# A nanobody against a DUF3783 domain-containing protein

The target is a DUF3783 domain-containing protein from Lachnospiraceae.

Target sequence: MEKILLFHGDTETERKVRNVANRLKMNMTSMSDPDPDSLLEDLAQGREVSQDVSANPEASLLLFCGLREKRLDKLLFELRREEVTVEYKAILTPVNRTWTLRHLCLEMQREKAAISRKS

Starting nanobody, numbered sequentially along the chain: EVQLVESGGGLVQAGGSLGLSCSASGLVSTIATMGWYRQAPGKQREFVARIYNDGSTNYADTVKGRFTISRDNAKNTVYLQMNSLKPEDTAVYYCSSFSIFLRRYWGQGTLVTVSS

Backbone model:
């Protein structure tokens, strides 16, 4: 099932992503304060554990689920055309589906740091 | 970030075979696919073969039936077995990885020369 998860998006970002998802007939879920210890596959199924912690802002993230290469390319084009701005984008794979959101975010930070060290 | 190192290139006669390997290091947990591209002199880089995390594969039409991609997950290494080589297969072969964060990384390439 083609699905887009938006984490830590503001109202304008959520509206834009929902417009793109509707246009492409993809499912979309927005989570402003997901439990970082949730597994990615559980979050993709809409299974989240409520946190009592008031959010410290985290970076905005789009997670793409169940998209074949051509559908992903079309989604990325439409997101750019709609001027969607998020700090990170990632895909859900058979390997990372059992990662926690915390683990995914750590790997994103490590990759970003490694890229910044290259000039 | 992922570093990719190819090996196995060289000179081979038409009709012969050659095996390439590519070792990945660095943030290997972020790799979504690995594959091979090639660039002949004066031509654009073209897709050859790809292997996904679930083991499924995809090949360019020009190499189907002659080339086989495989992977050793424990060693983070992919292989390209090239059989029935033709002079048209002469190129620099590049290992490539595509990350779950939508970034592509390249090796430095290994030259394969197929003499007639």
């Amino acid at each position: 099932m083609e699905k887009i998860l938006l984490f830590h998006g503001d109202t304008e970002t959520e509206r834009k992503v929902r417009n793109v998802a509707n246009r492409l007939k993809m499912n979309m879920t927005s989570m402003s304060d997901p439990d970082p210890d949730s597994l990615l596959e559980d979050l993709a199924q809409g299974r989240e554990v409520s946190q009592d912690v008031s959010a410290n802002p985290e970076a905005s993230l789009l997670l793409f689920c169940g998209l074949r290469e051509k559908r992903l390319d079309k989604l990325l084009f439409e997101l750019r055309r709609e001027e969607v701005t998020v700090e990170y984008k990632a895909i859900l794979t058979p390997v990372n589906r059992t990662w926690t959101l915390r683990h995914l975010c750590l790997e994103m930070q490590r990759e970003k740091a490694a890229i910044s060290r290259k000039s | 970030e992922v570093q990719l190192v190819e090996s196995g290139g060289g000179l081979v006669q038409a009709g012969g075979s050659l095996g390439l390997s590519c070792s990945a290091s660095g943030l290997v947990s972020t790799i979504a696919t690995m594959g091979w591209y090639r660039q002949a002199p004066g031509k654009q880089r073209e897709f050859v073969a790809r292997i996904y995390n679930d083991g499924s594969t995809n090949y360019a039409d020009t190499v189907k039936g002659r080339f086989t991609i495989s992977r050793d997950n424990a060693k983070n290494t992919v292989y390209l077995q090239m059989n029935s080589l033709k002079p048209e297969d002469t190129a620099v072969y590049y290992c490539s990885s595509f990350s779950i964060f939508l970034r592509r990384y390249w090796g430095q390439g290994t030259l394969v020369t197929v003499s007639s």

Nothing here is measured: every structure and every effect on binding is a model's prediction.

## CDR2 and the CDR3 loop

Step 1. The Ser56Gly substitution is predicted to be about neutral for affinity. Neither serine nor glycine at this CDR2 position makes steady contact with the target, so the side chain probably has little to lose. The starting design remains the parent, the best design so far and the base for the next step.

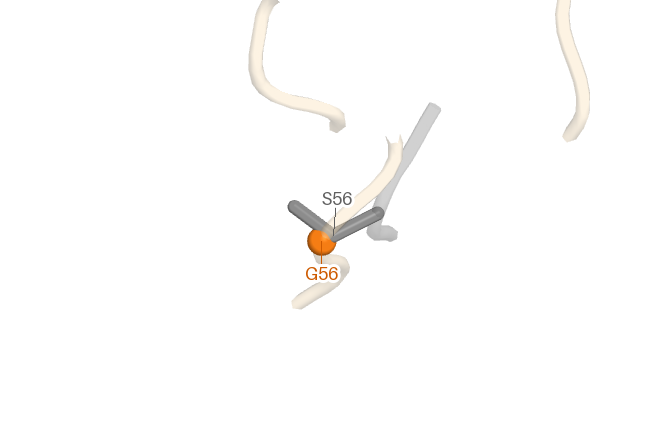
Ser56Gly, with no target residue near enough to draw; close-ups show the old side chain in gray, the new in orange and target residues in blue. The close-ups each come from a single predicted structure, whose polar contacts are dashed; a bond that most other predictions lack is treated as absent in the text.

Step 2. The predicted affinity conferred by Asn53Ile, Phe101Met and Arg103His trails that of the parent. In CDR3, Phe101 lies against target Ala90, Leu104, Glu107, Met108 and Glu111, whereas methionine reaches only Met108 and Glu111. Ile53 adds contact with target Pro94, and His103 a hydrogen bond to Glu111. Losing the broad aromatic face may outweigh those gains, though the mutations are not separated.

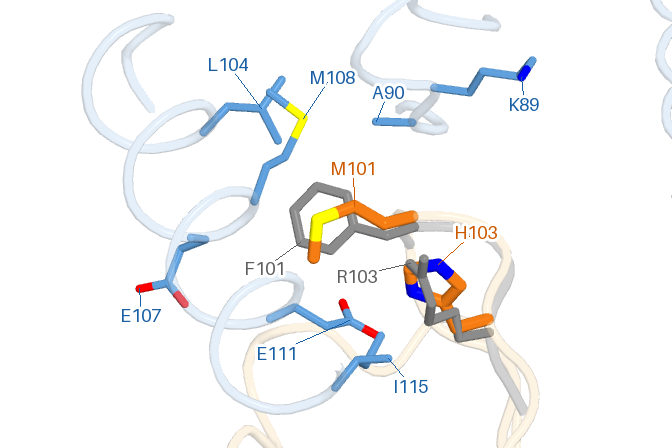
Phe101Met and Arg103His with target residues including Ala90, Leu104, Met108 and Glu111.

Step 3. Tyr105Phe, when placed in the parent, leaves predicted binding about where it was. Removing this CDR3 hydroxyl removes a hydrogen bond to target Glu111, and phenylalanine finds no lasting contact. The bond seems worth little, perhaps because water serves equally well as a partner. The parent stays.

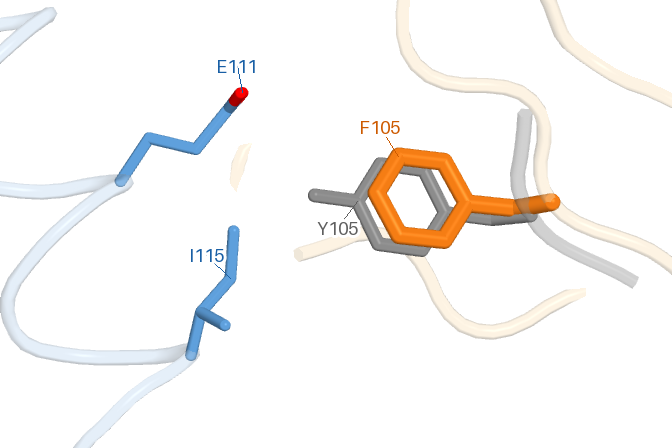
Tyr105Phe with target Glu111 and Ile115.

## CDR1 and the surface around target Ile91

Step 4. The Ala32Tyr substitution enhances predicted affinity. Alanine in CDR1 only grazes target Ile91 and Thr93, while the tyrosine ring rests against both, plausibly covering nonpolar surface that a methyl group cannot. Packing against Ile91 also passes from binder Ile100 to Leu102. This variant becomes the parent.

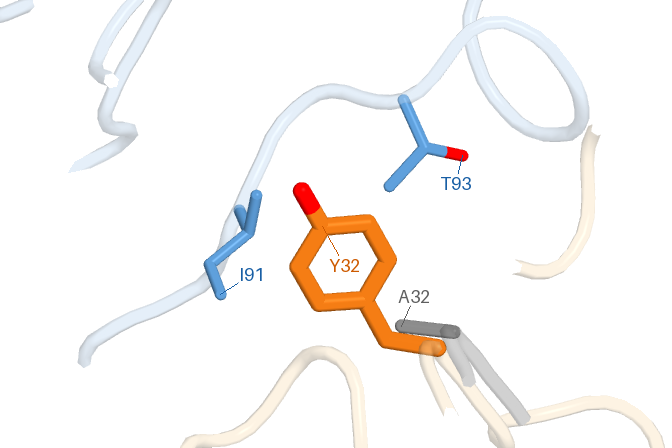
Ala32Tyr with target Ile91 and Thr93.

Step 5. The predicted affinity conferred by Ser29Leu falls far below the parent's. In this parent, Ser29 of CDR1 hydrogen-bonds to target Glu107, which leucine's side chain cannot do. The variant has no reliable modelled pose, however, so the contacts cannot establish the cause.

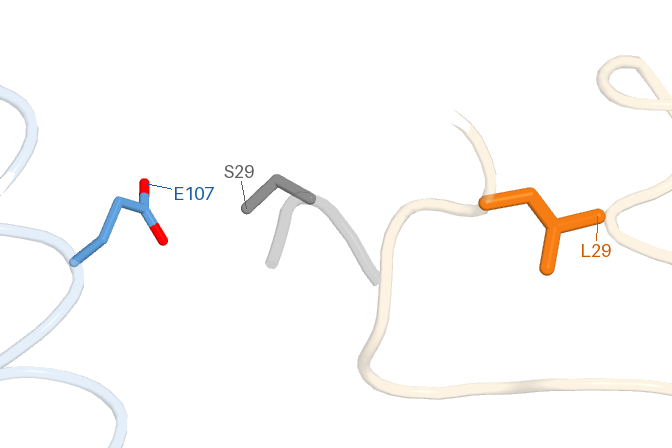
Ser29Leu, laid onto the parent's pose, with target Glu107.

Step 6. Ser29Lys, Phe98Val and Tyr105Arg, placed together in the parent, shift predicted binding unfavorably. Lysine might seem a natural partner for target Glu107, but it loses serine's bond and merely brushes target Trp99. Val98 gives up a light contact with target Ile91, and Arg105 trades the Glu111 bond for a glancing touch on Ile115. Neither new positive charge finds an acidic partner.

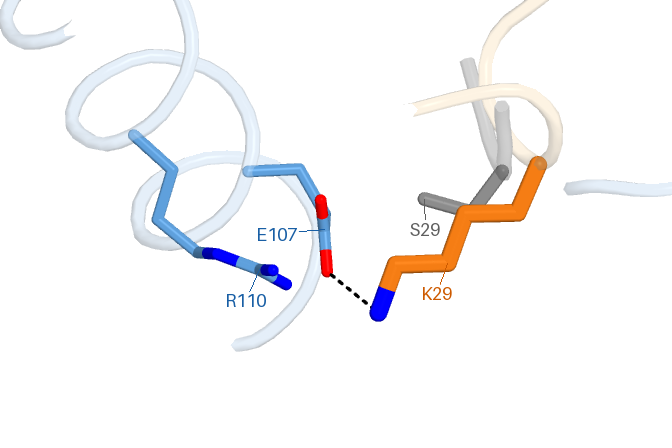
Ser29Lys with target Glu107 and Arg110.

Step 7. The Ile100Asn substitution reduces predicted affinity. This CDR3 residue keeps its backbone hydrogen bond to the target's strand at Ile91, but its side chain leaves target Trp99 and lies against Ile91. A polar amide is probably a poor replacement for hydrocarbon beside a tryptophan. Other contacts rearrange too: binder Tyr32 gains a bond to the backbone of target Leu67, while Ser29 and Tyr52 lose theirs to target Glu107 and Glu69.

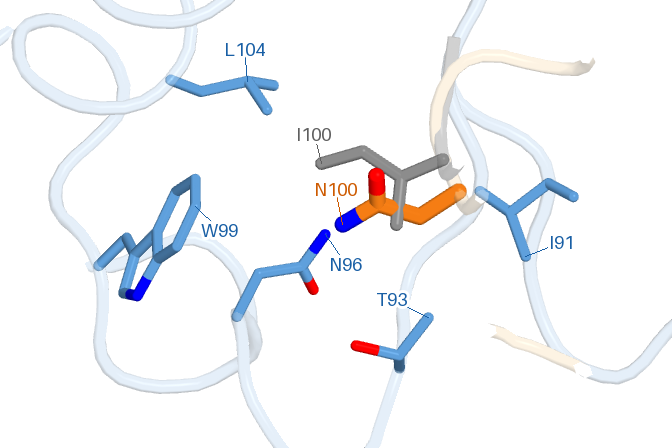
Ile100Asn with target residues including Ile91, Thr93 and Trp99.

## Polar contacts at target Glu69, Glu107 and Glu111

Step 8. The predicted affinity conferred by Tyr52Phe roughly equals the parent's. Tyr52 in CDR2 hydrogen-bonds to target Glu69, and phenylalanine hardly reaches it. As in step 3, a hydroxyl bonded to a glutamate appears dispensable. The parent is kept.

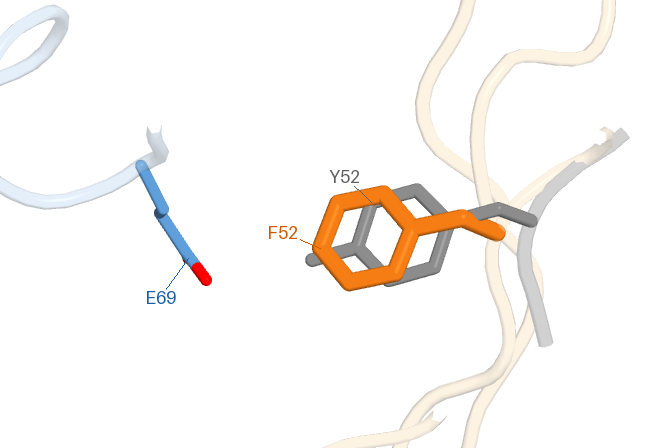
Tyr52Phe with target Glu69.

Step 9. Leu27Tyr, when placed in the parent, leaves predicted binding essentially unchanged. Tyrosine keeps this CDR1 position's packing on target Arg110 and Glu111 and adds hydrogen bonds to Glu107, including its backbone. The new bonds may only repay the cost of displacing water, and the mutation is not carried forward.

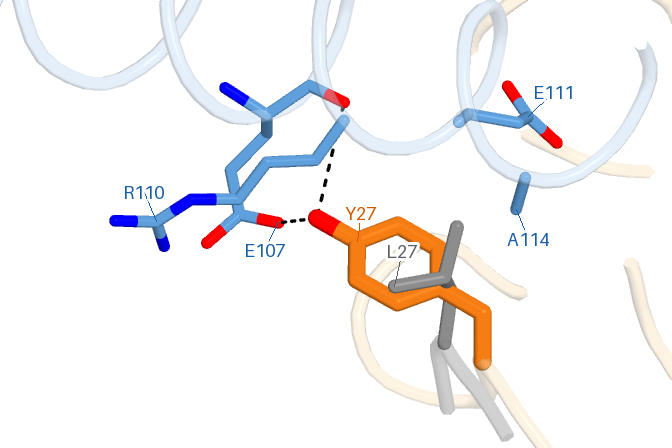
Leu27Tyr with target Glu107, Arg110, Glu111 and Ala114.

Step 10. The combined Tyr32Ala, Asn53Ile and Ser99Thr substitutions reduce predicted affinity. Ala32 still meets target Ile91 but not Thr93, and Ile53 exchanges a hydrogen bond to Thr93 for packing on Pro94. Binder Thr99 remains marginal, although Phe98 gains contact with target Leu72. Losing both contacts with Thr93 is a plausible cost, consistent with step 4.

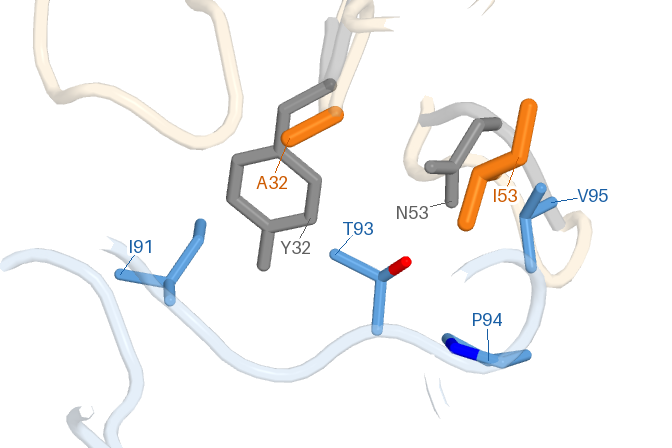
Asn53Ile and Tyr32Ala with target Ile91, Thr93, Pro94 and Val95.

Step 11. The predicted affinity conferred by Phe101Tyr, Leu102Ser and Tyr105Thr trails the parent's by a wide margin, and the model cannot place the variant with confidence. In the parent, Leu102 nestles against target Leu76, Lys89 and Ile91, next to the broad contact made by Phe101. Putting hydroxyls at both of these nonpolar CDR3 positions may be the problem; Tyr105's bond already seemed expendable.

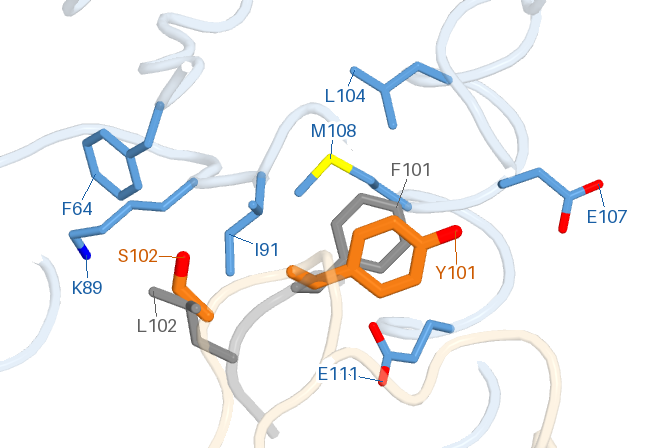
Phe101Tyr and Leu102Ser with target residues including Phe64, Ile91, Leu104 and Met108.

Step 12. Ser29Leu, Tyr32Ala and Asn53Gly together shift predicted binding sharply for the worse. They remove the side chains that bond to target Glu107, cover Ile91 and Thr93, and bond to Thr93. No dependable pose emerges, as with Ser29Leu alone, so the part played by the other mutations is unknown.

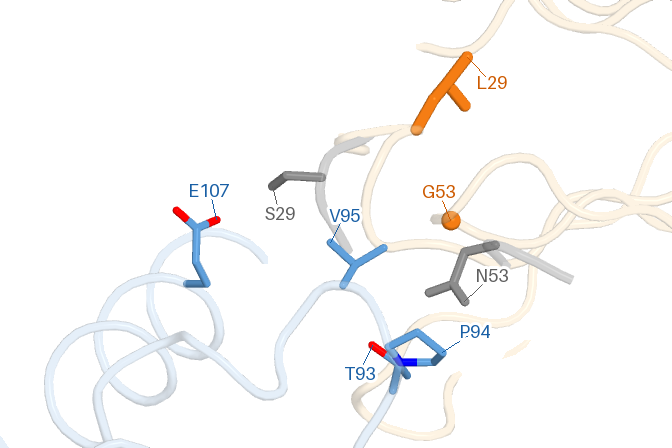
Asn53Gly and Ser29Leu with target Thr93, Pro94, Val95 and Glu107.

## The target's Arg68 and Glu69 edge

Step 13. The combined Ser29Leu, Asn58Glu and Ser99Thr substitutions enhance predicted affinity. In CDR2, Asn58 has no steady partner, but Glu58 forms a salt bridge with target Arg68. Binder Tyr32 and Thr33 gain hydrogen bonds to the target's Leu67 backbone and to Glu69, respectively. Leu29 loses the Glu107 bond and just skims target Val95, while Thr99 stays peripheral.

The new charge pair is an attractive explanation, but it is not tested alone. Leucine at 29 is evidently tolerated in this company, so its effect depends on context. All three mutations enter the parent.

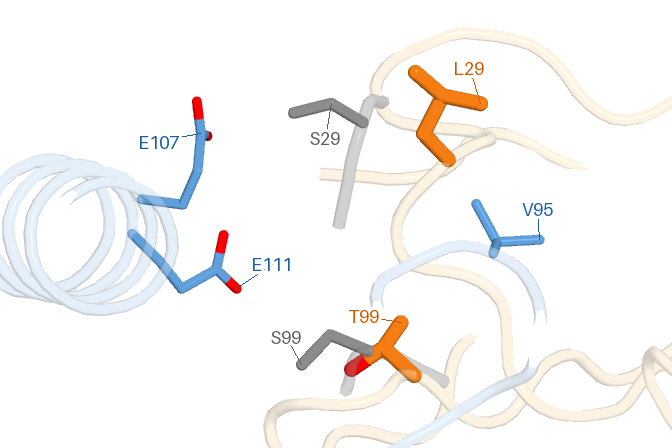
Ser29Leu and Ser99Thr with target Val95, Glu107 and Glu111.

Step 14. The predicted affinity conferred by Leu29Ile, Tyr52Leu, Thr99Ile and Phe101Tyr lies far below the new parent's. There, Tyr52 packs on target Arg68 and Glu69 and bonds to the Glu69 backbone, while residues 29 and 99 contribute little contact. Changing both Tyr52 and Phe101 could disturb separate footholds, but without a credible pose this remains conjecture.

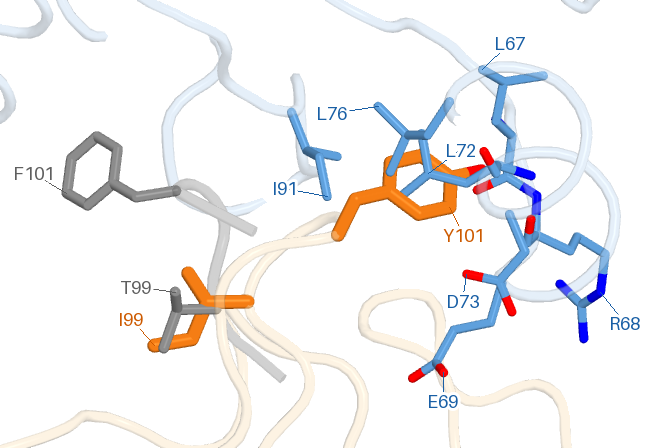
Phe101Tyr and Thr99Ile, laid onto the parent's pose, with target residues including Arg68, Glu69, Leu72 and Ile91.

Step 15. Leu29Gly, Tyr32Ala, Thr33Asn and Ser56Gly, placed together in the parent, shift predicted binding favorably. Asn33 keeps the hydrogen bond to target Glu69, and Gly29 stays at the fringe of Val95. Otherwise contacts thin out: Ala32 gives up the Leu67 bond and most of its hold on target Ile91 and Thr93, Gly56 and Glu58 lose their bonds to Arg68, and Phe101 leaves Ala90 and Leu104.

The contacts do not explain the gain, though smaller side chains might let the loops settle more easily. This variant becomes the parent, even though it undoes step 4.

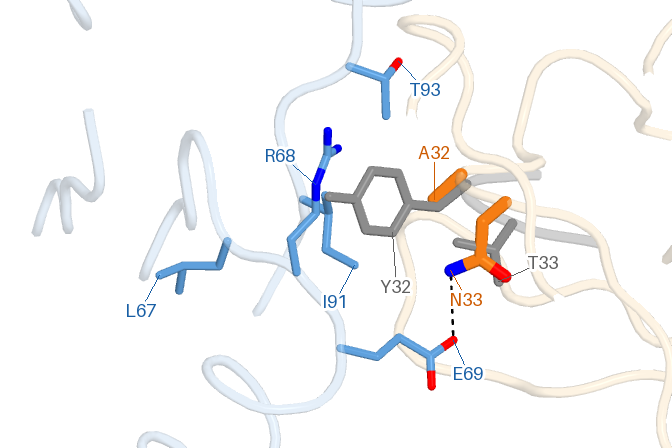
Tyr32Ala and Thr33Asn with target Leu67, Arg68, Glu69, Ile91 and Thr93.

## CDR3 against the target's strand and helices

Step 16. The combined Gly29Ala, Ile100Val and Phe101Leu substitutions greatly reduce predicted affinity. Val100 retains the backbone bond to target Ile91 but contacts Thr93 in place of Trp99. Leu101 keeps target Met108 and Glu111 and loses Glu107, while Ala29 makes only faint contacts. The smaller CDR3 side chains probably fill the site less well, echoing steps 2 and 7.

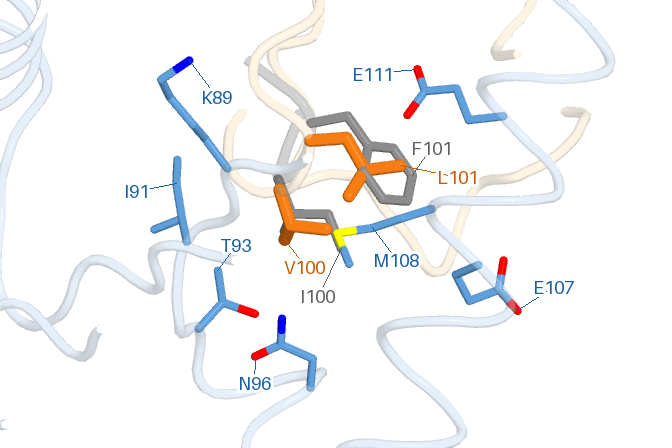
Ile100Val and Phe101Leu with target residues including Ile91, Thr93, Glu107 and Met108.

Step 17. The predicted affinity conferred by Phe98Pro falls well short of the parent's. Phe98 now packs against target Glu69, Leu72 and Ile91; proline holds none of them, and binder Ile100 also loses its packing on Ile91. Proline both removes the aromatic ring and restricts the backbone, so lost packing and a distorted CDR3 may each contribute.

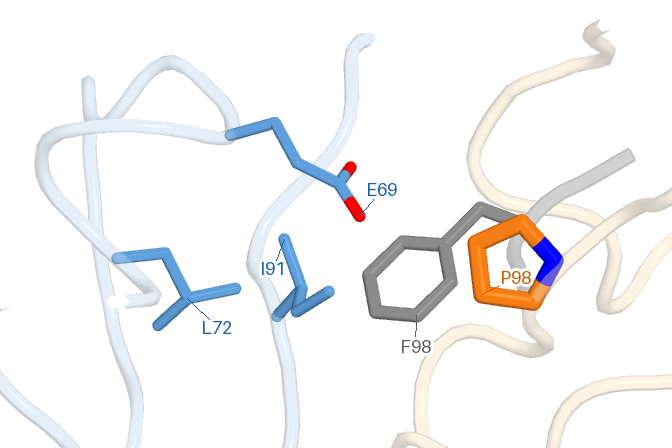
Phe98Pro with target Glu69, Leu72 and Ile91.

Step 18. Asn53Gly, Glu58Asp, Ile100Trp and Leu102Ile together shift predicted binding strongly downward. Trp100 extends to target Leu104, Glu107 and Met108, Ile102 adds Phe64 and Ala90, and Asp58 pairs with Arg68. Yet Gly53 loosens its contact with target Pro94, binder Asp54 loses its salt bridge to Arg68, and Asn33 and Phe98 both let go of Glu69. Extra bulk in CDR3 may gain local contact at the expense of the overall fit.

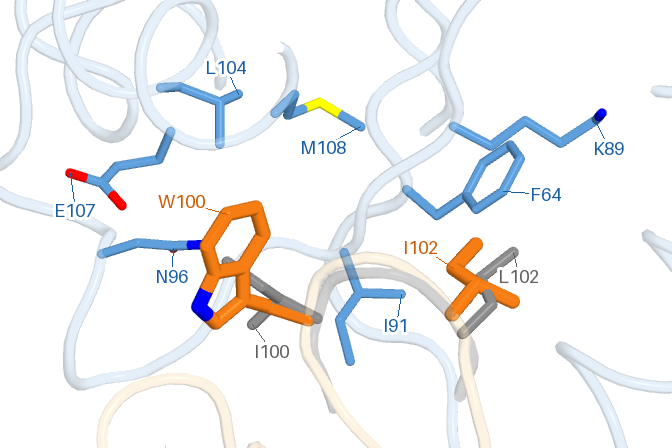
Ile100Trp and Leu102Ile with target residues including Phe64, Ile91, Leu104 and Met108.

Step 19. The combined Tyr52His, Asp54Glu, Glu58Thr and Phe101Val substitutions markedly reduce predicted affinity, leaving no trustworthy pose. The CDR2 mutations alter the residues facing target Arg68, including the salt-bridging Asp54, while valine removes the ring lying on target Glu107, Met108 and Glu111. Either site could account for the loss.

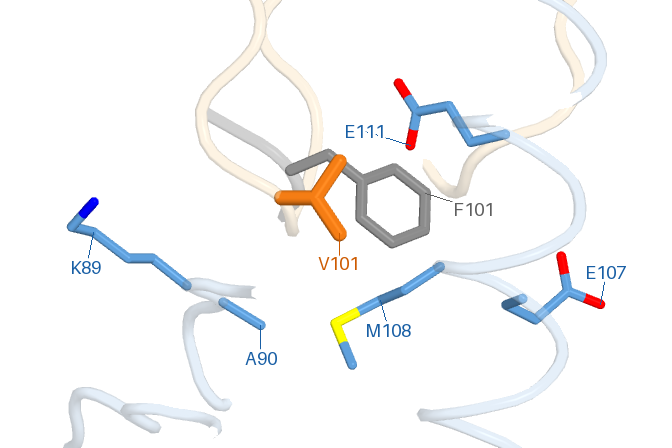
Phe101Val with target Lys89, Ala90, Glu107, Met108 and Glu111.

## What the target wants from a binder

The best design is the parent made in step 15, which has a confidently modelled interface and is predicted to bind far better than the start. It carries Ser29Gly, Thr33Asn, Ser56Gly, Asn58Glu and Ser99Thr.

Final sequence: EVQLVESGGGLVQAGGSLGLSCSASGLVGTIANMGWYRQAPGKQREFVARIYNDGGTEYADTVKGRFTISRDNAKNTVYLQMNSLKPEDTAVYYCSSFTIFLRRYWGQGTLVTVSS

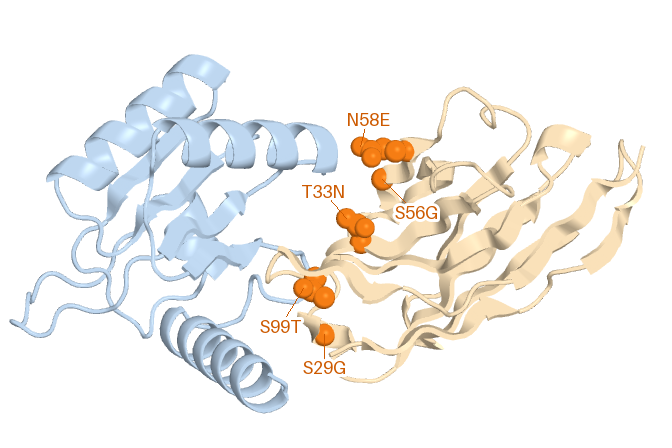
The final complex, with the target in pale blue, the binder in pale orange and side chains that differ from the start as orange spheres.

The predictions favor a nonpolar CDR3 gathered around target Ile91. Binder Phe98 supplies a ring against target Leu72, and Ile100 combines a backbone bond to Ile91 with hydrocarbon packing on Trp99. Phe101 covers the target helix at Glu107, Met108 and Glu111, and Leu102 meets Leu76 and Lys89. Every variant altering these positions fares worse, although only 98 and 100 are changed alone.

Around that core, the favored design matches the target's charges. Binder Arg50 and Arg104 pair with target Glu69, where Asn33 adds a hydrogen bond. Binder Asp54 pairs with target Arg68, Arg103 with Glu111, and Glu1 with Lys118. These pairs are modelled features whose individual worth is untested.

The predictions argue against shrinking the CDR3 core, making it polar or putting proline at 98, and give little reward for extra contacts as such. Peripheral hydroxyl bonds to target glutamates count for little, and the side chains favored at binder positions 29 and 32 depend on the mutations that accompany them.